# Nanobody variants against a Nocardia TetR family regulator

The target is a TetR family transcriptional regulator from Nocardia.

Target sequence: MRGNDSGSDPKSVMRLGFELAIVLLDATEAVATQALERLEVAAGDWARDGVPIDTVQHAIHRGVKVSLDRIDPTGERGCADRAFLVDMLDLLTSTVSRAYVAAIQDP

Starting nanobody, numbered sequentially along the chain: QVQLVETGGGLVQPGGSLRLSCAASGFTFRFYAFGWARQVPGKGLEWVSYIKHNGNTEYQDSVKGRFTISRDNAKSTVYLQMNSLKPEDTAVYYCATGLLGFNRRGGPPSWGQGTQVTVSS

Predicted structure:
Amino acid sequence: MRGNDSGSDPKSVMRLGFELAIVLLDATEAVATQALERLEVAAGDWARDGVPIDTVQHAIHRGVKVSLDRIDPTGERGCADRAFLVDMLDLLTSTVSRAYVAAIQDP
Amino acid sequence: QVQLVETGGGLVQPGGSLRLSCAASGFTFRFYAFGWARQVPGKGLEWVSYIKHNGNTEYQDSVKGRFTISRDNAKSTVYLQMNSLKPEDTAVYYCATGLLGFNRRGGPPSWGQGTQVTVSS
Repeated sequence: MRGNDSGSDPKSVMRLGFELAIVLLDATEAVATQALERLEVAAGDWARDGVPIDTVQHAIHRGVKVSLDRIDPTGERGCADRAFLVDMLDLLTSTVSRAYVAAIQDP
Repeated sequence: QVQLVETGGGLVQPGGSLRLSCAASGFTFRFYAFGWARQVPGKGLEWVSYIKHNGNTEYQDSVKGRFTISRDNAKSTVYLQMNSLKPEDTAVYYCATGLLGFNRRGGPPSWGQGTQVTVSS
């Protein structure tokens, strides 16, 4: 693991969640995948450092909420954007949960 | 570098079965959705089935109950089990992948090169 400034403090968790939501809405697949990989590593570190999982989930929800507020909710485009964000939320929260469960099984 | 390699196509009699495989490499498989599409002679490309990162599946009505899509994250492989094959299933079958499916805002899906399935006496 990286030994310095790993982002396990509360400010780092909030910043990562916000950055992920913005990046994943507008990023290429390659950039989004890299962000998800970093999230998975960071979530493992947060779990080992005792960061409550709900702190991380709240940060993710805040970022997705920002994205939801920016889309036009009407028409076919709005429906597609909402479906995309719901799937993204599923992927983000599943990634964090998997990392937390893995940390419990391999303390 | 995203790579998708299809195998398992061939010639089969009506009523027979085939299992297609799509081996993936060059990316973190578990984050991605996968699908099968087919190019039927004289028609455009049509979706057959897809499977999301969380295992949820969808099927074209004409293949429901006959085809089953599955994924093995440990082997980075997606499968399409095709049973009770009919002449109208004859097509080139392509594996495709995208982060969160194919409604993604950031670009087109990645495709394999395809495998021929022919259902004929």

All structures and outcomes here come from computed predictions, and none has been measured.

## Phe31Tyr + Leu100Val

What is the predicted binding consequence of Phe31Tyr + Leu100Val?

Prediction: Enhanced binding, and this variant becomes the baseline. In the binder's CDR1, Tyr31 keeps phenylalanine's packing against target Leu36, Glu37 and Leu91, and adds hydrogen bonds to Glu40 and the Leu36 backbone. In CDR3, Leu100 lies against target Phe84, Asp87, Met88 and Leu91, whereas the smaller Val100 reaches only Asp87. Binder Leu99 gains contact with target Met88. The new hydroxyl plausibly helps, but neither edit is tested alone.

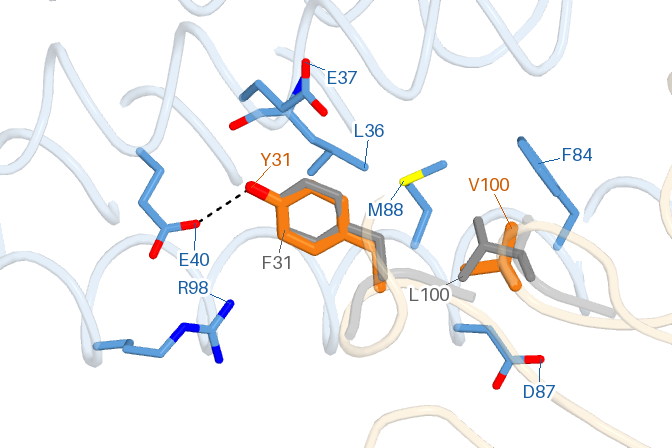
Phe31Tyr + Leu100Val near target Leu36, Glu40 and Asp87, with old side chains gray, new ones orange and target residues blue. Only one of the repeated predictions is pictured each time, with dashes for its possible hydrogen bonds; the discussion ignores those that don't recur across predictions.

## His53Leu

True or false: His53Leu and the baseline are predicted to bind about equally?

Prediction: False; the variant binds far worse and is dropped. His53, in the binder's CDR2, rests against target Asp90 and Leu91. With leucine there, no reliable binding pose emerges. A branched side chain may be a poor substitute for a flat ring on this surface.

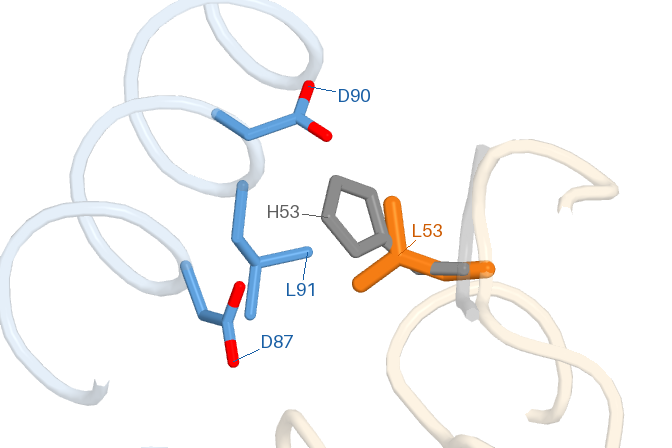
His53Leu beside target Asp87, Asp90 and Leu91.

## Thr28Glu + Tyr32Leu

Is Thr28Glu + Tyr32Leu expected to hold onto the target as well as the baseline does?

Prediction: No, far less well, so the baseline stays. In the binder's CDR1, Thr28 hydrogen-bonds to target Glu37, while Tyr32 touches target Glu29 and hydrogen-bonds to Thr33. The variant cannot be placed with confidence. Glutamate could repel target Glu37, and leucine lacks both ring and hydroxyl, so either edit could be responsible.

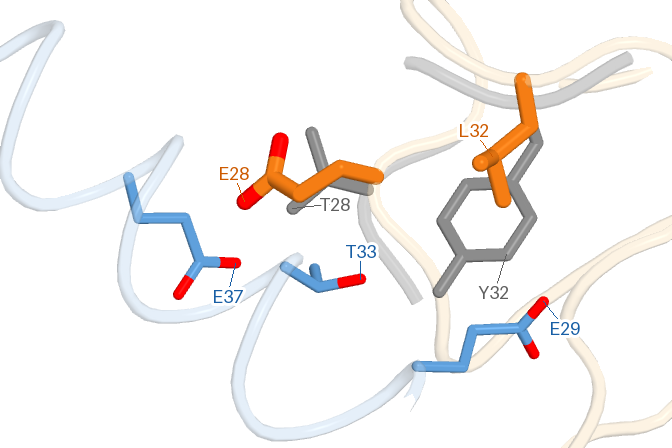
Thr28Glu + Tyr32Leu, laid onto the earlier design's pose, near target Glu29, Thr33 and Glu37.

## Lys52Tyr

Is Lys52Tyr predicted to improve on the baseline?

Prediction: No, it is a step backward and is set aside. Lys52, in the binder's CDR2, lies against target Asp87 and forms a salt bridge with it. Neutral tyrosine finds no lasting contact. The binder also loses the hydrogen bond from Asn54 to target Asp90, along with Arg30's contact with target Arg98 and Leu99's with target Met88. The lysine may help seat its whole loop.

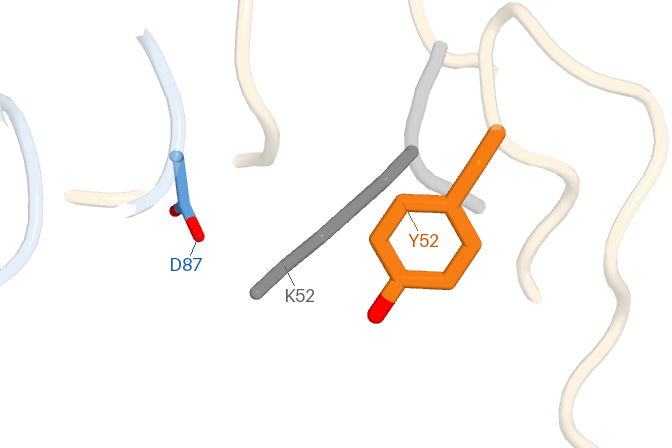
Lys52Tyr beside target Asp87.

## Leu99Val

How would Leu99Val change the binder's modelled engagement with the target?

Prediction: It weakens engagement, so Leu99 stays. This CDR3 leucine nestles against target Glu29, Ala32, Leu36 and Met88. Valine keeps the backbone hydrogen bond and packing with Glu29 but loses the rest, probably because it is too short to reach the hydrophobic patch. Binder Tyr32 and Arg105 also stop packing against target Glu29 and Leu25, respectively.

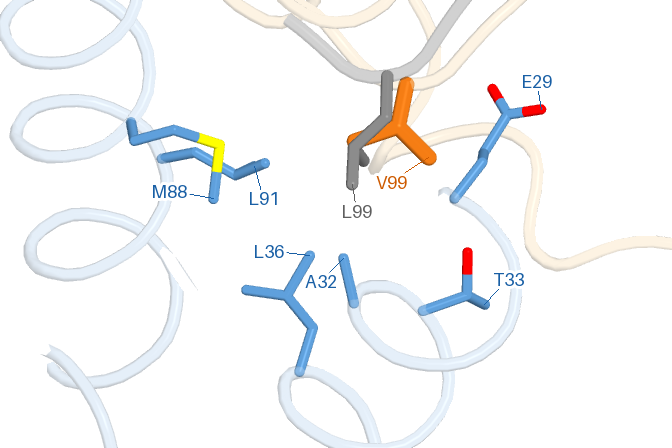
Leu99Val among target Glu29, Ala32, Leu36 and Met88.

## Tyr31Trp + Tyr32Phe

What effect is Tyr31Trp + Tyr32Phe predicted to have on binding?

Prediction: Essentially unaltered binding, and the baseline stays. Binder Trp31 keeps the packing against target Leu36, Glu37 and Leu91 and extends it to Thr33. It trades tyrosine's hydrogen bonds for one to target Thr95. Binder Phe32, lacking a hydroxyl, only grazes target Thr33 and leaves Glu29. Binder Thr28 loses its bond to target Glu37, and Leu99 its contact with target Met88. Gains and losses may cancel.

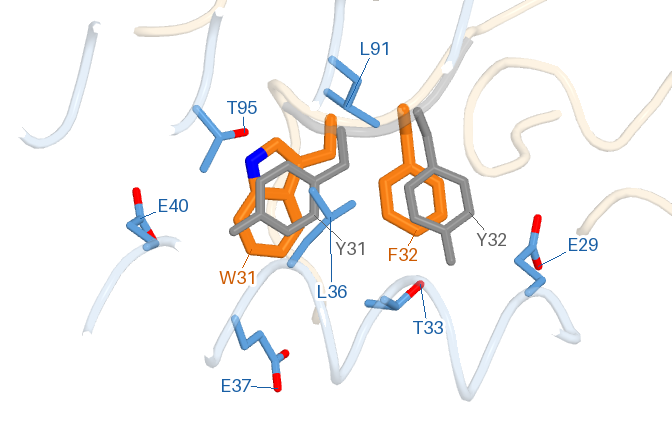
Tyr31Trp + Tyr32Phe near target Thr33, Leu36, Glu40 and Thr95.

## Gly107Arg

True or false: Gly107Arg leaves predicted binding about level with the baseline?

Prediction: False; the variant binds better and becomes the baseline. Gly107, in the binder's CDR3, has no persistent target contact, while arginine hydrogen-bonds to the backbone of target Asp26 and Ala27. Binder Arg104 also bonds to target Ala27, Arg105 gains a salt bridge with target Asp26, and Tyr31 reaches target Thr33. These gains seem to outweigh losing binder Tyr32's contact with target Glu29 and binder Arg105's bond to the target Leu25 backbone. A long, positive hydrogen-bond donor is a natural match for this acidic stretch.

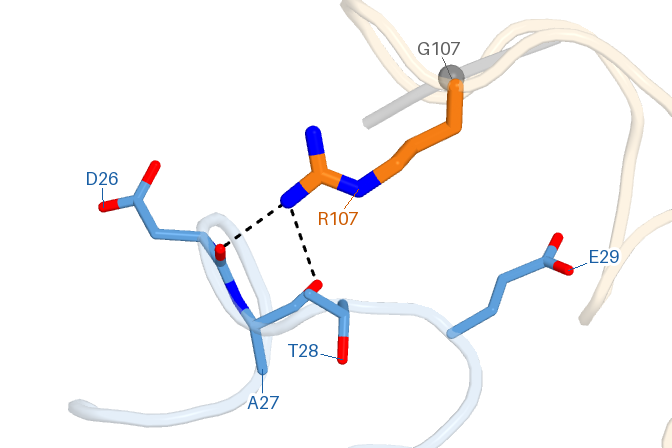
Gly107Arg beside target Asp26, Ala27, Thr28 and Glu29.

## Tyr31Lys

Does Tyr31Lys keep the baseline's predicted grip on the target?

Prediction: No, it holds on far less well and is dropped. Binder Tyr31 packs against target Thr33, Leu36, Glu37 and Leu91 and hydrogen-bonds to Glu40 and the Leu36 backbone. Lysine yields no dependable pose. Although it could pair with the glutamates, a charged, flexible chain probably cannot replace a broad ring against the leucines.

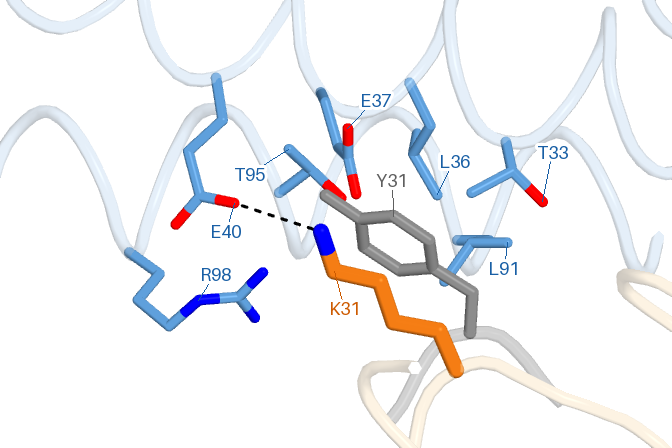
Tyr31Lys among target Leu36, Glu37, Glu40 and Leu91.

## Leu99Lys

Would Leu99Lys be a predicted improvement on the baseline?

Prediction: No, it is a large step backward, and the baseline stands. Binder Leu99 sits against target Glu29, Ala32 and Leu36, and with lysine the complex has no convincing arrangement. Burying a charge beside the target's alanine and leucine likely costs more than attraction to Glu29 can repay.

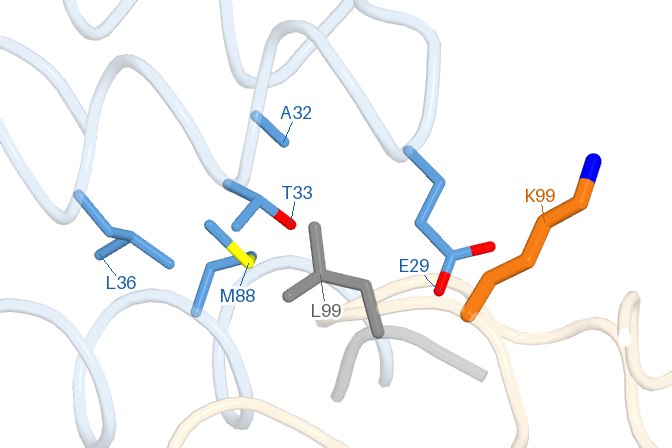
Leu99Lys near target Glu29, Ala32 and Leu36.

## Arg105Asn

How is Arg105Asn expected to change engagement with the target?

Prediction: It leaves engagement about the same, and Arg105 stays. This CDR3 arginine forms a salt bridge with target Asp26 and touches Asp81, but lies near the like charge of target Arg77. Asparagine instead hydrogen-bonds to target Arg77 and the Leu25 backbone, and bonds through its own backbone to Asp81. New bonds and relief from repulsion may offset the lost salt bridge.

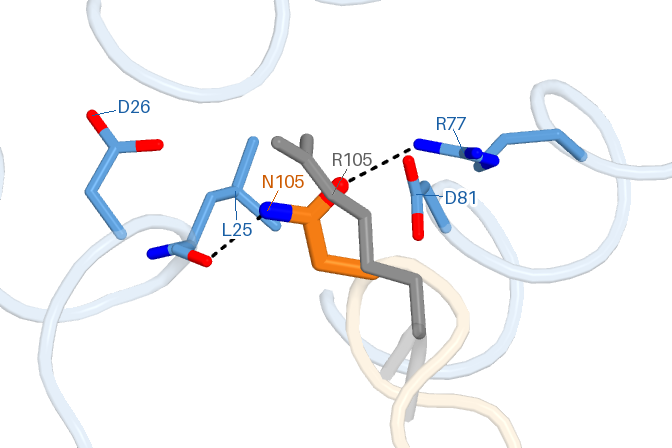
Arg105Asn among target Leu25, Asp26, Arg77 and Asp81.

## Lys52Arg

What does Lys52Arg do to predicted binding?

Prediction: It reduces binding, so Lys52 stays. Binder Arg52 retains the salt bridge with target Asp87 but loses lysine's packing against that residue. Positive charge alone appears insufficient, and arginine's broader tip may fit less snugly.

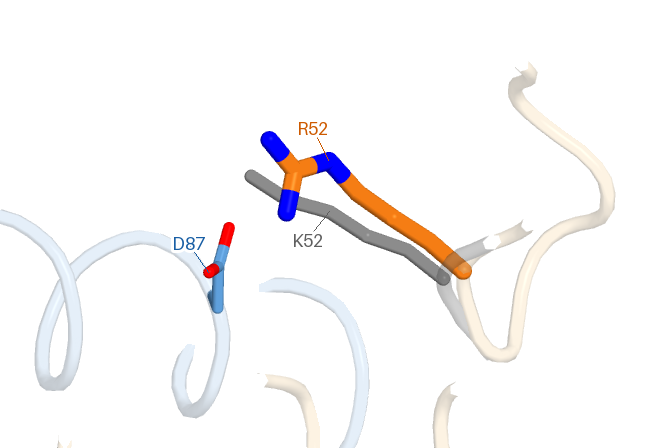
Lys52Arg beside target Asp87.

## Tyr31Ala

True or false: Tyr31Ala is predicted to bind about as well as the baseline?

Prediction: False; it binds far worse and is discarded. Of binder Tyr31's contacts, alanine keeps only the one with target Leu91, giving up Thr33, Leu36, Glu37 and Glu40. Binder His53 gains a hydrogen bond to target Asp90, but that seems small compensation for the missing ring.

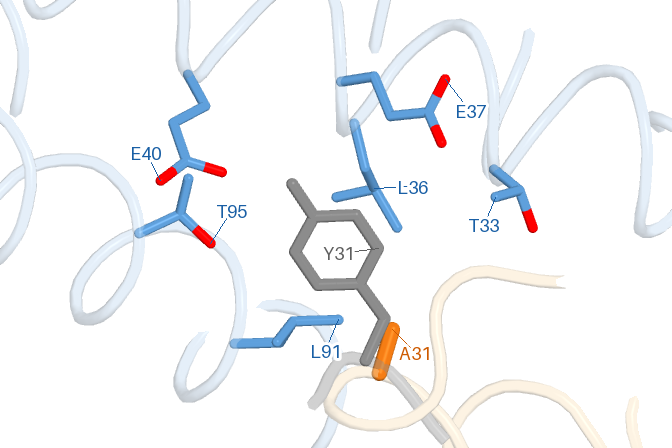
Tyr31Ala near target Thr33, Leu36, Glu40 and Leu91.

## His53Phe

Is His53Phe modelled to hold the target as well as the baseline does?

Prediction: Yes, and even better, making it the new baseline. Binder Phe53 packs against target Asp90 and Leu91 as histidine does, while giving up a hydrogen bond to the Leu91 backbone. No new contact explains the gain. Given the result with leucine, the site may prefer a side chain that is flat as well as hydrophobic.

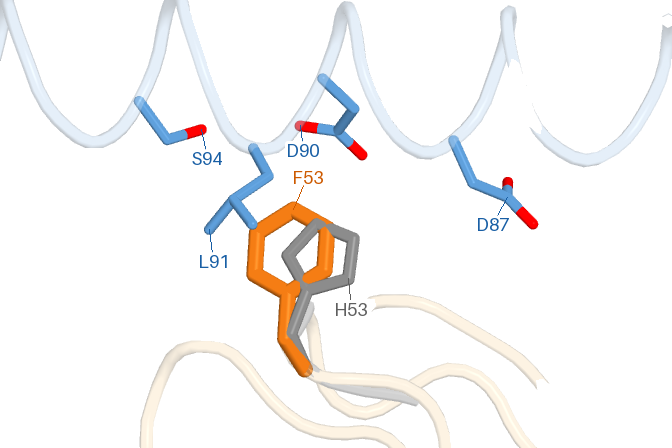
His53Phe near target Asp90, Leu91 and Ser94.

## Lys52Tyr alongside Phe53

With Phe53 now in the binder, is Lys52Tyr a predicted improvement?

Prediction: No, it is again a step backward and is not kept. Tyrosine forfeits the salt bridge and packing with target Asp87 and gains nothing steady in return. Binder Arg104 also loses its bond to the target Ala27 backbone. The preference for lysine persists despite the new neighbor.

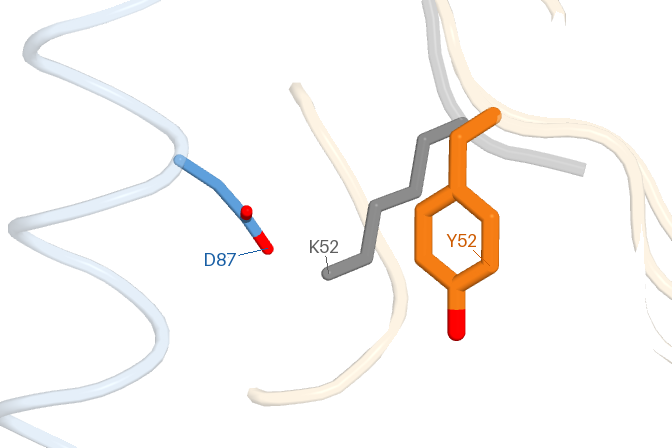
Lys52Tyr next to target Asp87.

## Lys52Arg + Phe53Tyr

How would Lys52Arg + Phe53Tyr affect predicted engagement?

Prediction: It weakens engagement, and the baseline stays. Binder Arg52 again keeps the salt bridge to target Asp87 without the packing. Binder Tyr53 still rests against target Asp90 and Leu91 and adds hydrogen bonds to Asp90 and the Asp87 backbone. Since Lys52Arg is unfavorable alone on an earlier baseline, it may explain this result, leaving tyrosine's own effect unresolved.

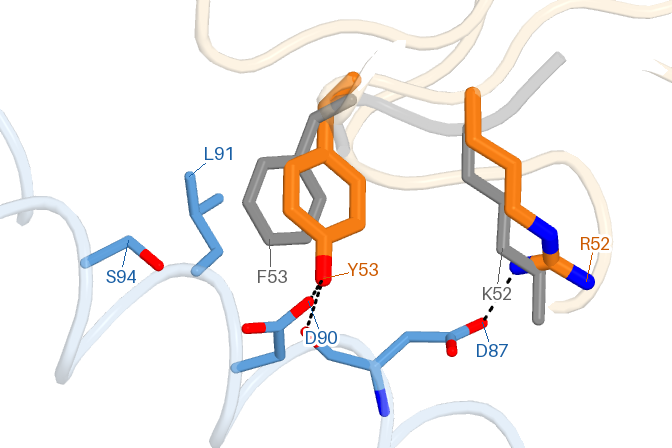
Lys52Arg + Phe53Tyr near target Asp87, Asp90 and Leu91.

## Leu99Ala

What binding consequence is predicted for Leu99Ala?

Prediction: Greatly reduced binding, so Leu99 remains. Alanine touches only target Glu29, losing the backbone hydrogen bond to it and the packing against Ala32 and Leu36. Binder Tyr31 also parts from target Thr33 and Leu91, and binder Arg107 loses its bond to target Asp26. The leucine appears to support the interface well beyond its own patch.

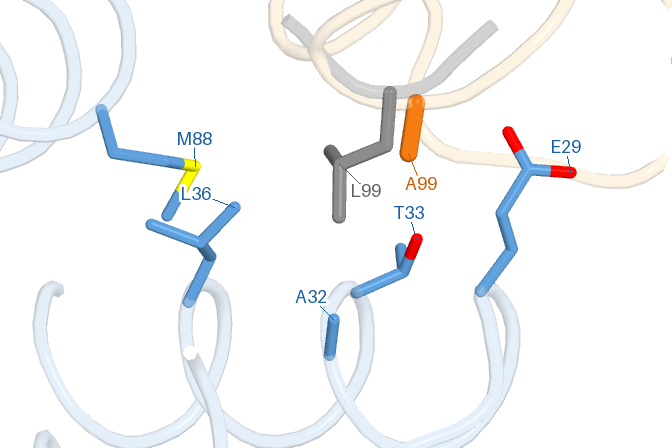
Leu99Ala near target Glu29, Ala32 and Leu36.

## Thr28Phe + Arg30Leu

True or false: Thr28Phe + Arg30Leu roughly matches the baseline in predicted binding?

Prediction: False; the variant binds far worse and is dropped. Binder Phe28 merely brushes target Glu37 and Glu40, losing threonine's hydrogen bond to Glu37. Binder Leu30 packs against target Arg98, removing a like-charge pairing but also Arg30's salt bridge to target Glu40. Binder Tyr32 shifts its packing from target Thr33 to Glu29. These glutamates seem to favor polar partners, though the two edits cannot be separated.

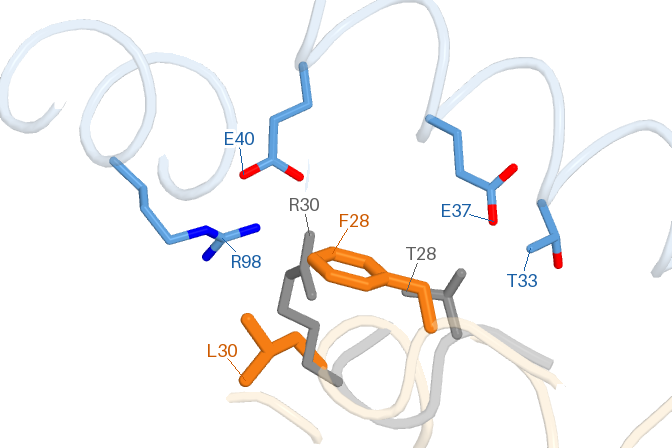
Thr28Phe + Arg30Leu near target Glu37, Glu40 and Arg98.

## What the target wants from a binder

The best design carries Phe31Tyr + His53Phe + Leu100Val + Gly107Arg. It is predicted to bind far better than the starting nanobody, with moderate confidence in the modelled interface.

Final sequence: QVQLVETGGGLVQPGGSLRLSCAASGFTFRYYAFGWARQVPGKGLEWVSYIKFNGNTEYQDSVKGRFTISRDNAKSTVYLQMNSLKPEDTAVYYCATGLVGFNRRGRPPSWGQGTQVTVSS

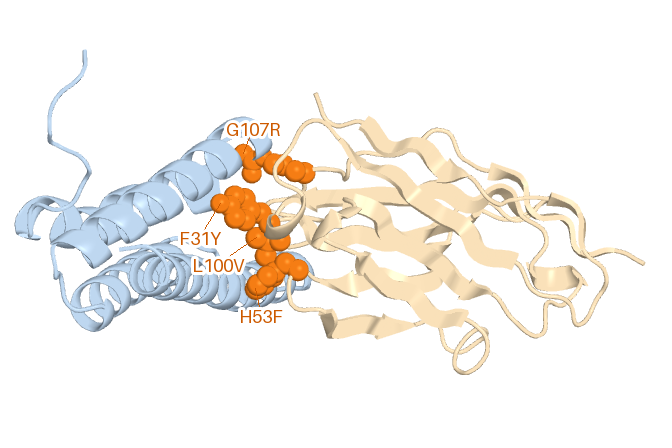
The whole final complex, with the target pale blue, the binder pale orange and side chains that differ from the start as orange spheres.

The predictions favor a large aromatic ring at binder position 31, against target Leu36 and Leu91, and leucine at 99, against target Ala32 and Leu36. They favor phenylalanine at 53 over histidine or leucine. Binder Val100 ends up against target Phe84, Asp87 and Met88, though its own contribution is unknown.

Around this core, they favor lysine at binder position 52 for target Asp87 and arginine at 107 for the backbone of target Asp26 and Ala27. Binder position 105 accepts arginine or asparagine. Keeping binder Thr28 and Arg30 facing target Glu37 and Glu40 also looks prudent, although the evidence comes from paired edits.

The predictions disfavor alanine or lysine at binder positions 31 and 99, valine at 99, and replacing Lys52 with tyrosine or even the similarly charged arginine.